User: The target is a DUF2203 family protein from the Nitrospinae/Tectomicrobia group.

Target sequence: MSKKYFTVEEANRLLPEIIPILRRLMRLHRSISTIAPREVKRLARSRAQNGGSAQGNRYLHDYRQFRSWLLRLQEMGVLLKDVEQGLIDFPHLREGREVYLCWQLGEKGITYWHEIHAGYAGRQPL

Starting minibinder: SLAEELRELAKEAFRDFKIAKEKGDDSFKFFLPHLAVAFSILYKDDGSNDEFTKLVKEFLKEL

Here is the predicted structure of the unmutated complex.
């Protein structure tokens, strides 16, 4: 898969599509995180059950939905950095060098960037 | 069955994590709590752990 680099304008144009995807990811992540991993294991290994657990079926459904939406975001070339805070990065070329455009859910548009290793804490105004 | 679907989910989760990590995309790290479940679901008490062993070896190479 070829690497996609975004201009600020391109990234801003994607935000209306990204926002609902990101909100779904946040909700689904919360749902699948409320079931303990050992409980998933117990449901998977139950010999007395034929697999009709509502909790297990909801876990499967939510996980597959989360995976599907995360793959959609990945296809767009957008990097999810913090699902609980709604933080994403866009690969961007700044003066010939790779950096990340940085955006968090609730912000109006793309107004920050940071070095690849700096993260949110190192974000700088465009 | 639910057990079979959860086993396939475990294999998918491990592969998703590996593929994303190879691309420098660590967004699939949000599945890390479920990777422990994935390994335990793939482990078989009857000695037929070839798939488990293969996935564990591949995972360790990525760490």
């Amino acid at each position: 898969m070829s690497k996609k680099y975004f201009t600020v304008e391109e990234a801003n144009r994607l935000l209306p599509e990204i926002i609902p995807i990101l909100r779904r990811l946040m909700r689904l992540h919360r749902s699948i995180s409320t079931i303990a991993p050992r409980e998933v294991k117990r449901l998977a290994r139950s010999r007395a059950q034929n697999g009709g657990s509502a909790q297990g079926n909801r876990y499967l459904h939510d996980y597959r939905q989360f995976r599907s939406w995360l793959l959609r975001l990945q296809e767009m070339g957008v990097l999810l950095k913090d699902v609980e805070q709604g933080l994403i990065d866009f690969p961007h070329l700044r003066e010939g060098r790779e950096v990340y455009l940085c955006w968090q859910l609730g912000e109006k548009g793309i107004t920050y960037w940071h070095e690849i290793h700096a993260g949110y804490a190192g974000r700088q105004p465009l | 069955s639910l057990a079979e679907e959860l086993r396939e989910l475990a294999k998918e989760a491990f592969r998703d994590f590996k593929i994303a990590k190879e691309k420098g995309d660590d967004s699939f790290k949000f599945f890390l709590p479920h990777l422990a479940v994935a390994f335990s679901i793939l482990y078989k008490d009857d000695g037929s752990n070839d798939e488990f062993t293969k996935l564990v070896k591949e995972f360790l190479k990525e760490l």

Reply: All structures and effects discussed here come from comparing computed models of the complex, and none is measured.

User: What does S40E do in the binder's second helix?

Reply: It is expected to leave affinity about the same. S40 lies against target K41, and glutamate adds a salt bridge to that lysine. However, the backbone hydrogen bonds from binder positions 40 and 43 to target R45 disappear, which may cancel the gain. The starting design remains the current lead.

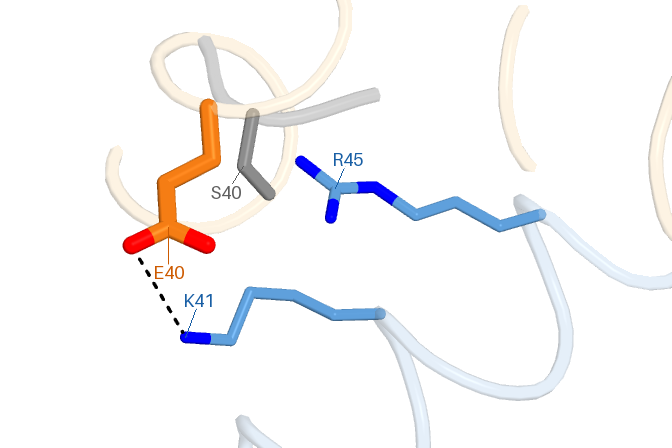
S40E is shown near target K41 and R45, with the old side chain gray, the new one orange and target residues blue. Here and below, any dashes link polar atoms that lie close in one sampled model; the discussion ignores those that don't recur across predictions.

User: What about D25A, in the loop before that helix?

Reply: This substitution is expected to reduce affinity. D25 hydrogen-bonds to target Q74 and rests against L79, and alanine has no polar group to make that bond. The mutant has no reliable modelled pose, so its contacts are unknown. D25 stays.

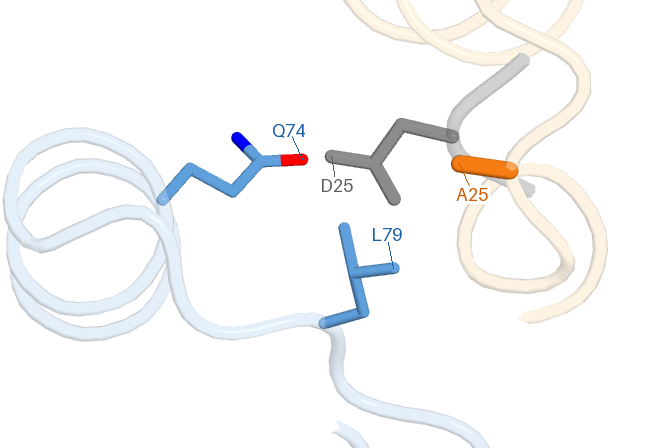
D25A is shown with target Q74 and L79.

User: Suppose L6N, D25E and V37A are made together.

Reply: The combination is expected to reduce affinity and is set aside. In the first helix, L6 sits among target V40, L43, A44, Y59 and L60, a greasy patch that probably suits asparagine poorly. V37A shortens a side chain touching target P37 and V40, while D25E lengthens the loop's acid. The pose is uncertain, and no single substitution can be blamed.

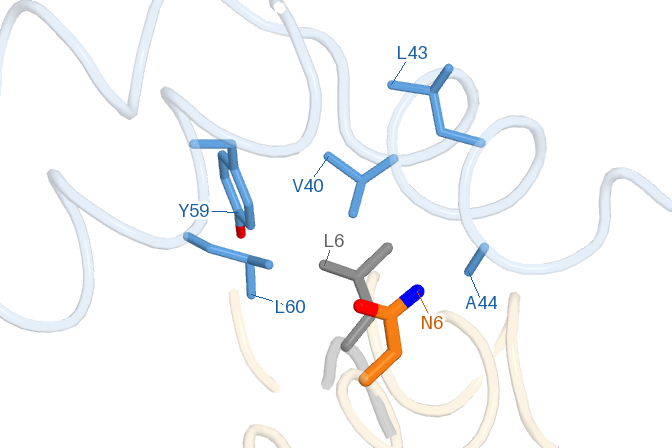
L6N, with the mutant laid onto the earlier design's pose, is shown beside target V40, L43, A44, Y59 and L60.

User: How does F31P, within the second helix, fare?

Reply: It is expected to enhance affinity, and this mutant becomes the current lead. F31 lies against target Y63 and L70, whereas proline contacts Y63 and F66. Binder F30 gains a backbone hydrogen bond to target H29, and binder R7 reaches target A44. Proline often disrupts helices, but this near the helix's start it may be tolerated, and its compact ring may allow a closer fit.

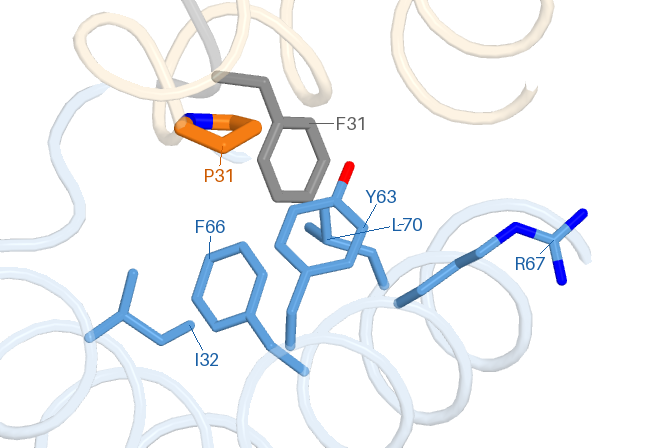
F31P is shown among target I32, Y63, F66, R67 and L70.

User: What if A3P, E5F and D25L are added to that?

Reply: They are expected to reduce affinity sharply, so none is kept. In the current lead, A3 touches target A44, E5 forms a salt bridge with target R64, and D25 bonds to target Q74. Phenylalanine and leucine cannot make those polar links, though the mutant's pose is too uncertain to show what matters most.

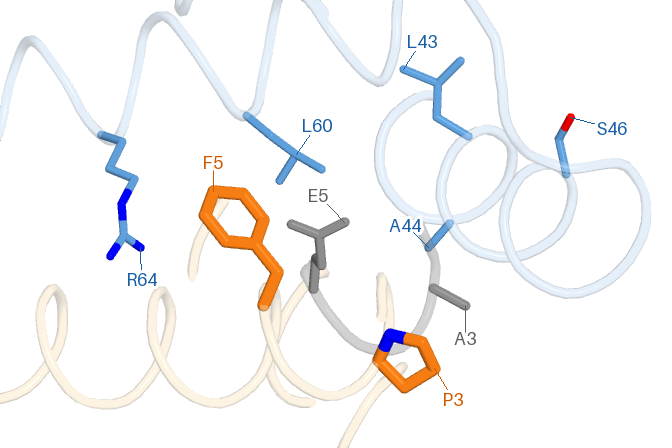
E5F and A3P are shown with target L43, A44, S46, L60 and R64.

User: And D25Y by itself?

Reply: Tyrosine here is expected to reduce affinity. It keeps the contact with target L79 but gives up the hydrogen bond to Q74. Binder D26 gains a salt bridge with target K81, yet binder F28 leaves target L70 and L71, and F30 loses its bond to target H29. The bulky ring seems to unsettle its neighbours, and the current lead stands.

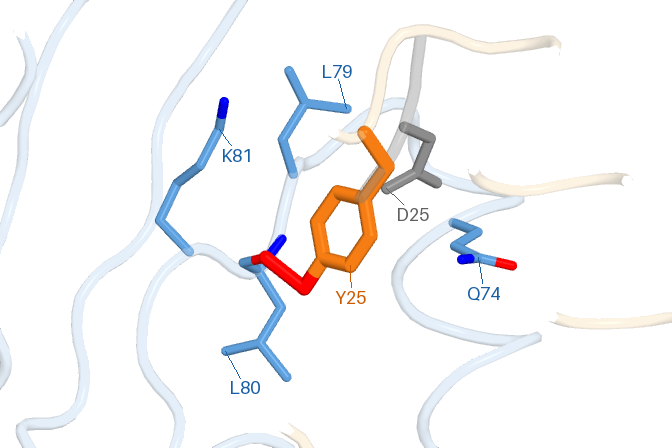
D25Y is shown beside target Q74, L79, L80 and K81.

User: What happens with L2F, V37N and A38V?

Reply: Together they are expected to enhance affinity, and all three enter the current lead. L2 touches target G56, N57 and L60, while the larger F2 spreads across V40, L43, A44, G56, Y59 and L60, taking up ground that binder L6 partly vacates. V38 reaches target P37 and V40, where alanine has no stable contact, and N37 only grazes P37. Binder H34 also gains a hydrogen bond to the backbone of target I35. Better hydrophobic coverage is a plausible cause, but the credit cannot be divided.

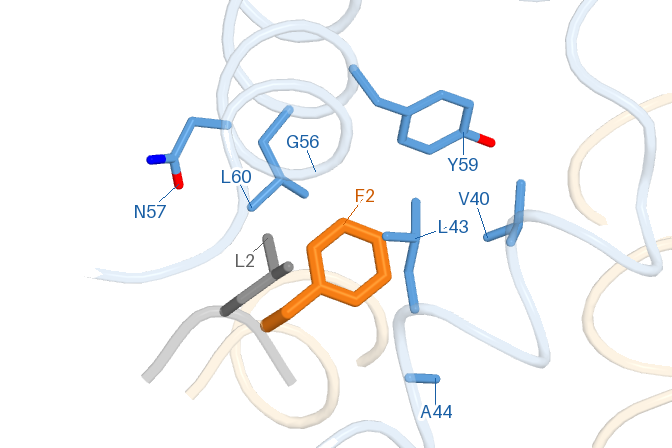
L2F is shown against target V40, L43, A44, G56, N57, Y59 and L60.

User: What is the effect of a positive charge in the loop, D25K?

Reply: It is expected to reduce affinity greatly and is not adopted. In the current lead, D25 simply rests on target L79, and lysine moves to Q74. Binder S27 loses its packing against target L80, and F30 its bond to target H29. Since D25 no longer bonds to Q74 in this lead, its value may lie in shaping the loop.

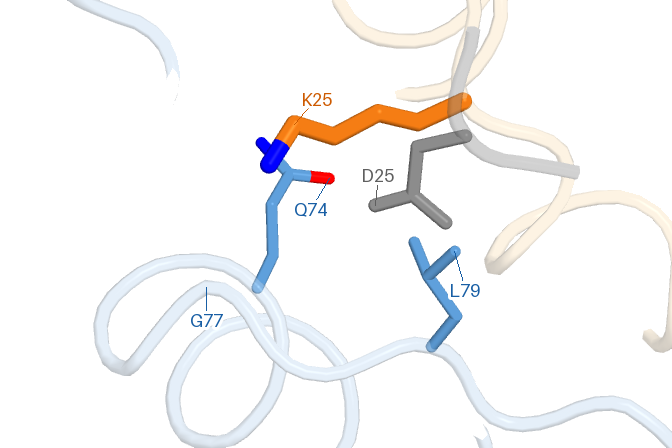
D25K is shown with target Q74, G77 and L79.

User: How about S27P, F30D and I41E, all in the second helix?

Reply: This mutant is expected to reduce affinity by a wide margin and is dropped. S27 hydrogen-bonds to the backbone of target L80, and F30 covers target L80, K81, D82 and V83. Neither P27 nor D30 holds a lasting contact, so the grip on that strand is probably what suffers. E41 stays at the interface, touching target P37 and R38 and making a backbone hydrogen bond to K41.

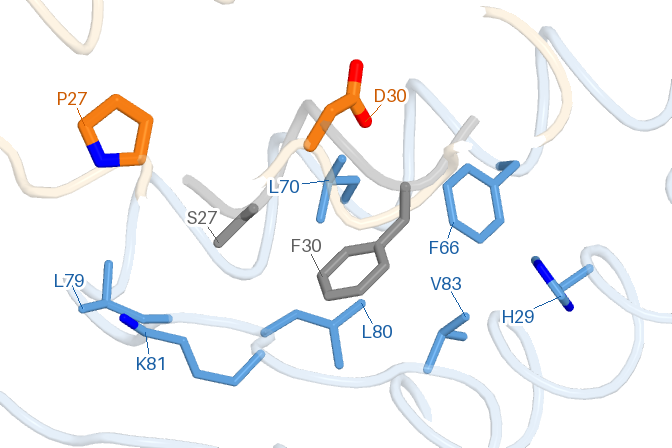
F30D and S27P are shown near target H29, F66, L70, L79, L80, K81 and V83.

User: What does L6W do in the first helix?

Reply: It is expected to reduce affinity, so L6 stays. Leucine now only brushes target V40, Y59 and L60. Tryptophan settles against Y59, but binder F2 loses target V40, and binder H34 loses its packing on Y59 and its bond to target I35. The large ring may crowd a patch that its neighbours already fill.

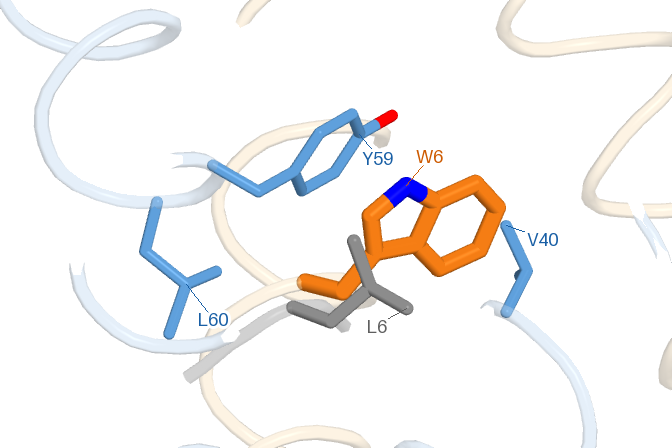
L6W is shown with target V40, Y59 and L60.

User: Take E5N, D25Y and L35I together.

Reply: They are expected to reduce affinity steeply, leaving the current lead unchanged. N5 still touches target L60 but lacks glutamate's salt bridge to R64, and binder E12 loses its own to target R67. Y25 spreads over target Q74, G77 and L79 as binder S27 slips from L80. I35 has only a faint hold on target Y63, which leucine packs against. D25Y is already unfavorable alone, and the lost charge pairs may add to that.

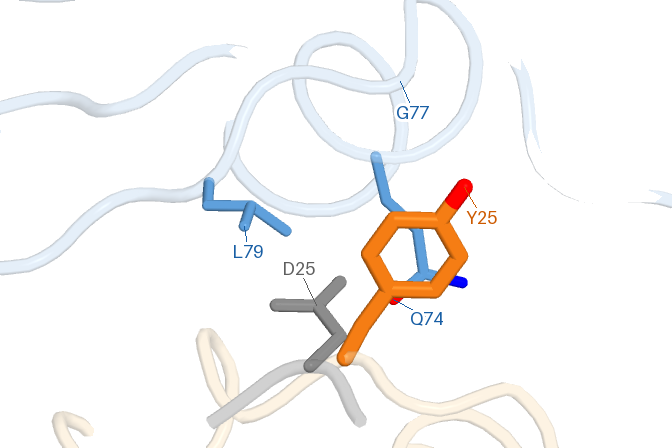
D25Y is shown against target Q74, G77 and L79.

User: What if D25Y and L35I are joined by I41E instead?

Reply: That mutant is expected to reduce affinity considerably, and it is not kept. Y25 reaches target K3, G77 and L79, but three hydrogen bonds vanish: binder S27 to target L80, F30 to target H29, and H34 to target Y59. I35 keeps target Y63, while E41 trades isoleucine's packing for a backbone hydrogen bond to target K41. Again, tyrosine may be disturbing the residues after the loop.

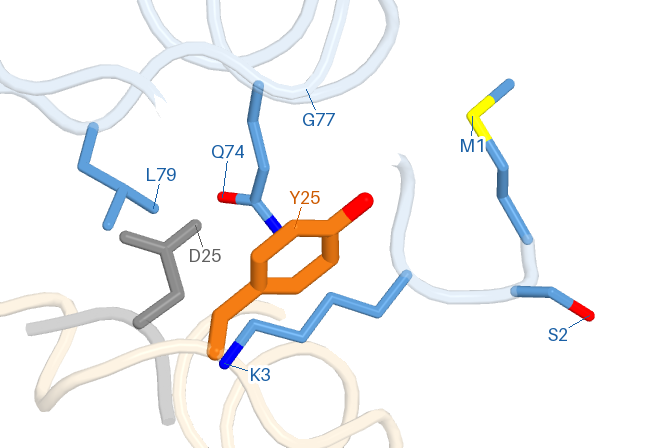
D25Y is shown with target M1, S2, K3, Q74, G77 and L79.

User: And L35I and I41E with L42V?

Reply: These are expected to enhance affinity, and the mutant becomes the current lead. I35 contacts target Y59 as well as Y63. E41 adds target R38 to isoleucine's contacts with P37 and K41, plus a backbone hydrogen bond to K41, and its charge plausibly suits this basic patch. The smaller V42 keeps target K41 but lets go of A44 and R45. No substitution is isolated, though the contrast with the previous mutant points to D25Y as the likely liability there.

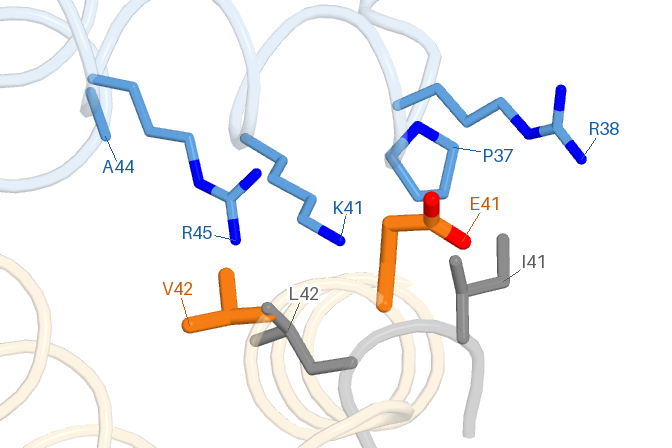
I41E and L42V are shown beside target P37, R38, K41, A44 and R45.

User: What comes of E5N, S27P and K54E?

Reply: The trio is expected to reduce affinity markedly and is discarded. N5 loses the salt bridge to target R64, and P27 loses serine's hydrogen bond to target L80. Binder E12 also parts from target R67, and D25 from target L79. Position 54, in the third helix, has no consistent target contact with either residue, so the other two substitutions are the likelier causes.

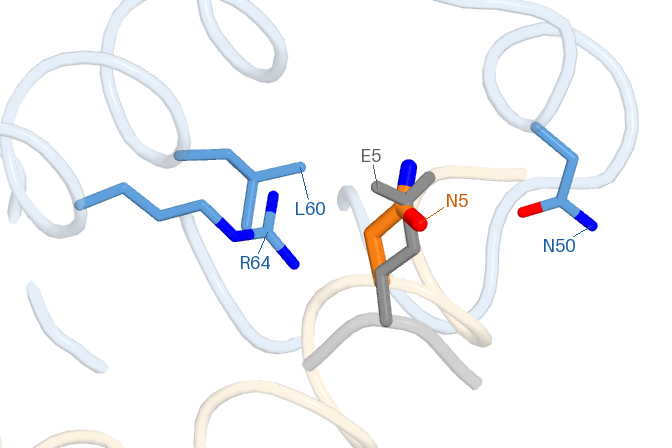
E5N is shown with target N50, L60 and R64.

User: How does F28Y, early in the second helix, compare?

Reply: It is expected to reduce affinity substantially, so F28 is retained. Phenylalanine nestles against target L70, L71 and Q74, whereas tyrosine keeps only L70. The added hydroxyl may be hard to accommodate beside the leucines, pushing the ring out of place.

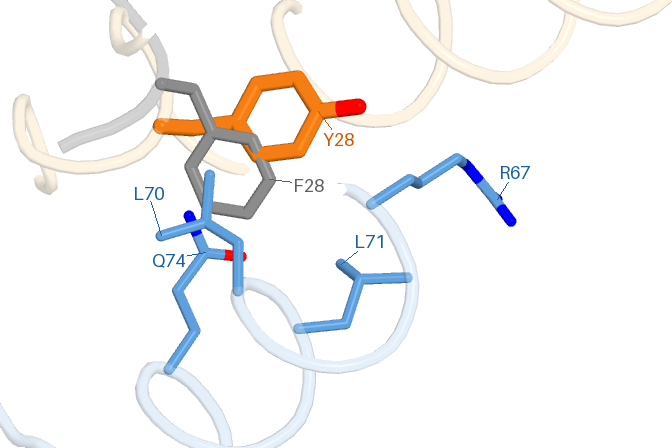
F28Y is shown near target R67, L70, L71 and Q74.

User: What about F30M, two residues along?

Reply: Methionine is expected to reduce affinity severely and is not taken up. F30 spans target L80, K81, D82 and V83, but M30 merely skims K81, and binder P31 shifts off target Y63 and F66. A flexible chain apparently cannot replace the broad, flat ring, even though both are hydrophobic.

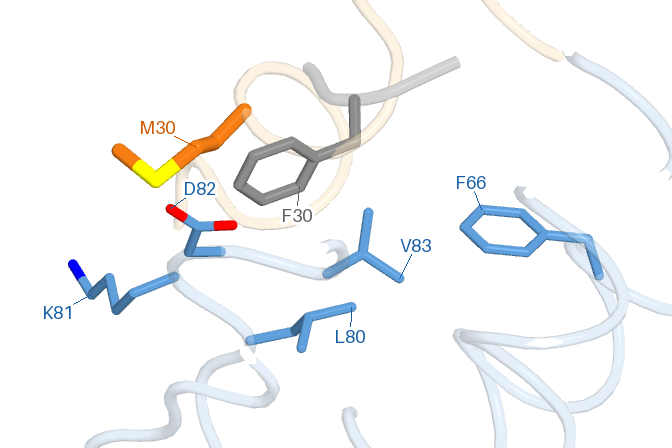
F30M is shown with target F66, L80, K81, D82 and V83.

User: Which design is best overall, and what does this target want from a binder?

Reply: The best is the current lead, carrying L2F, F31P, L35I, V37N, A38V, I41E and L42V. It is expected to enhance affinity greatly over the start, and its interface is modelled with confidence.

Its sequence is: SFAEELRELAKEAFRDFKIAKEKGDDSFKFPLPHIANVFSEVYKDDGSNDEFTKLVKEFLKEL

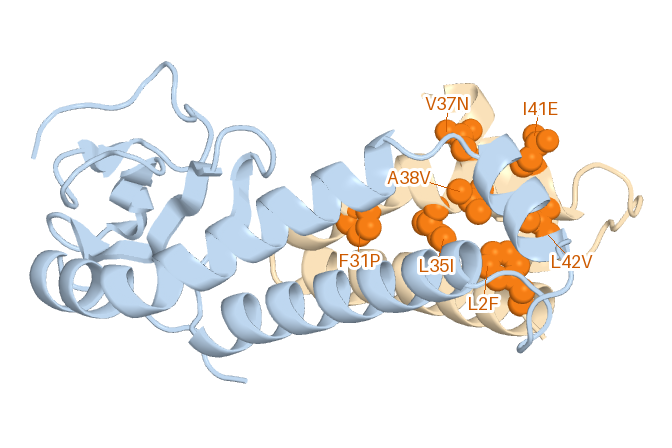
The whole final complex is shown with the target pale blue, the binder pale orange and side chains that differ from the start as orange spheres.

The predictions favor a hydrophobic core with closely fitted side chains. The clearest preferences are for binder F28 against target L70 and L71, binder F30 across target L80 to V83, and compact P31 against target Y63 and F66. Binder F2, I35 and V38 extend the core over target V40, Y59, L60 and Y63, though each comes in with other substitutions.

Around that core, the models favor acids facing the target's basic residues: binder E5 at target R64, E12 and D16 at R67, and E41 and D45 near K41. Binder S27 and H34 supply hydrogen bonds to the target's backbone. Position 25 appears to want aspartate, as every mutant replacing it fares worse.

The predictions argue against tryptophan at binder position 6, tyrosine at 28 and methionine at 30. Less directly, they also disfavor proline at 27 and removing the charge at 5. An extra salt bridge or a larger side chain brings no expected gain in affinity in the mutants where it costs the neighbouring residues their contacts.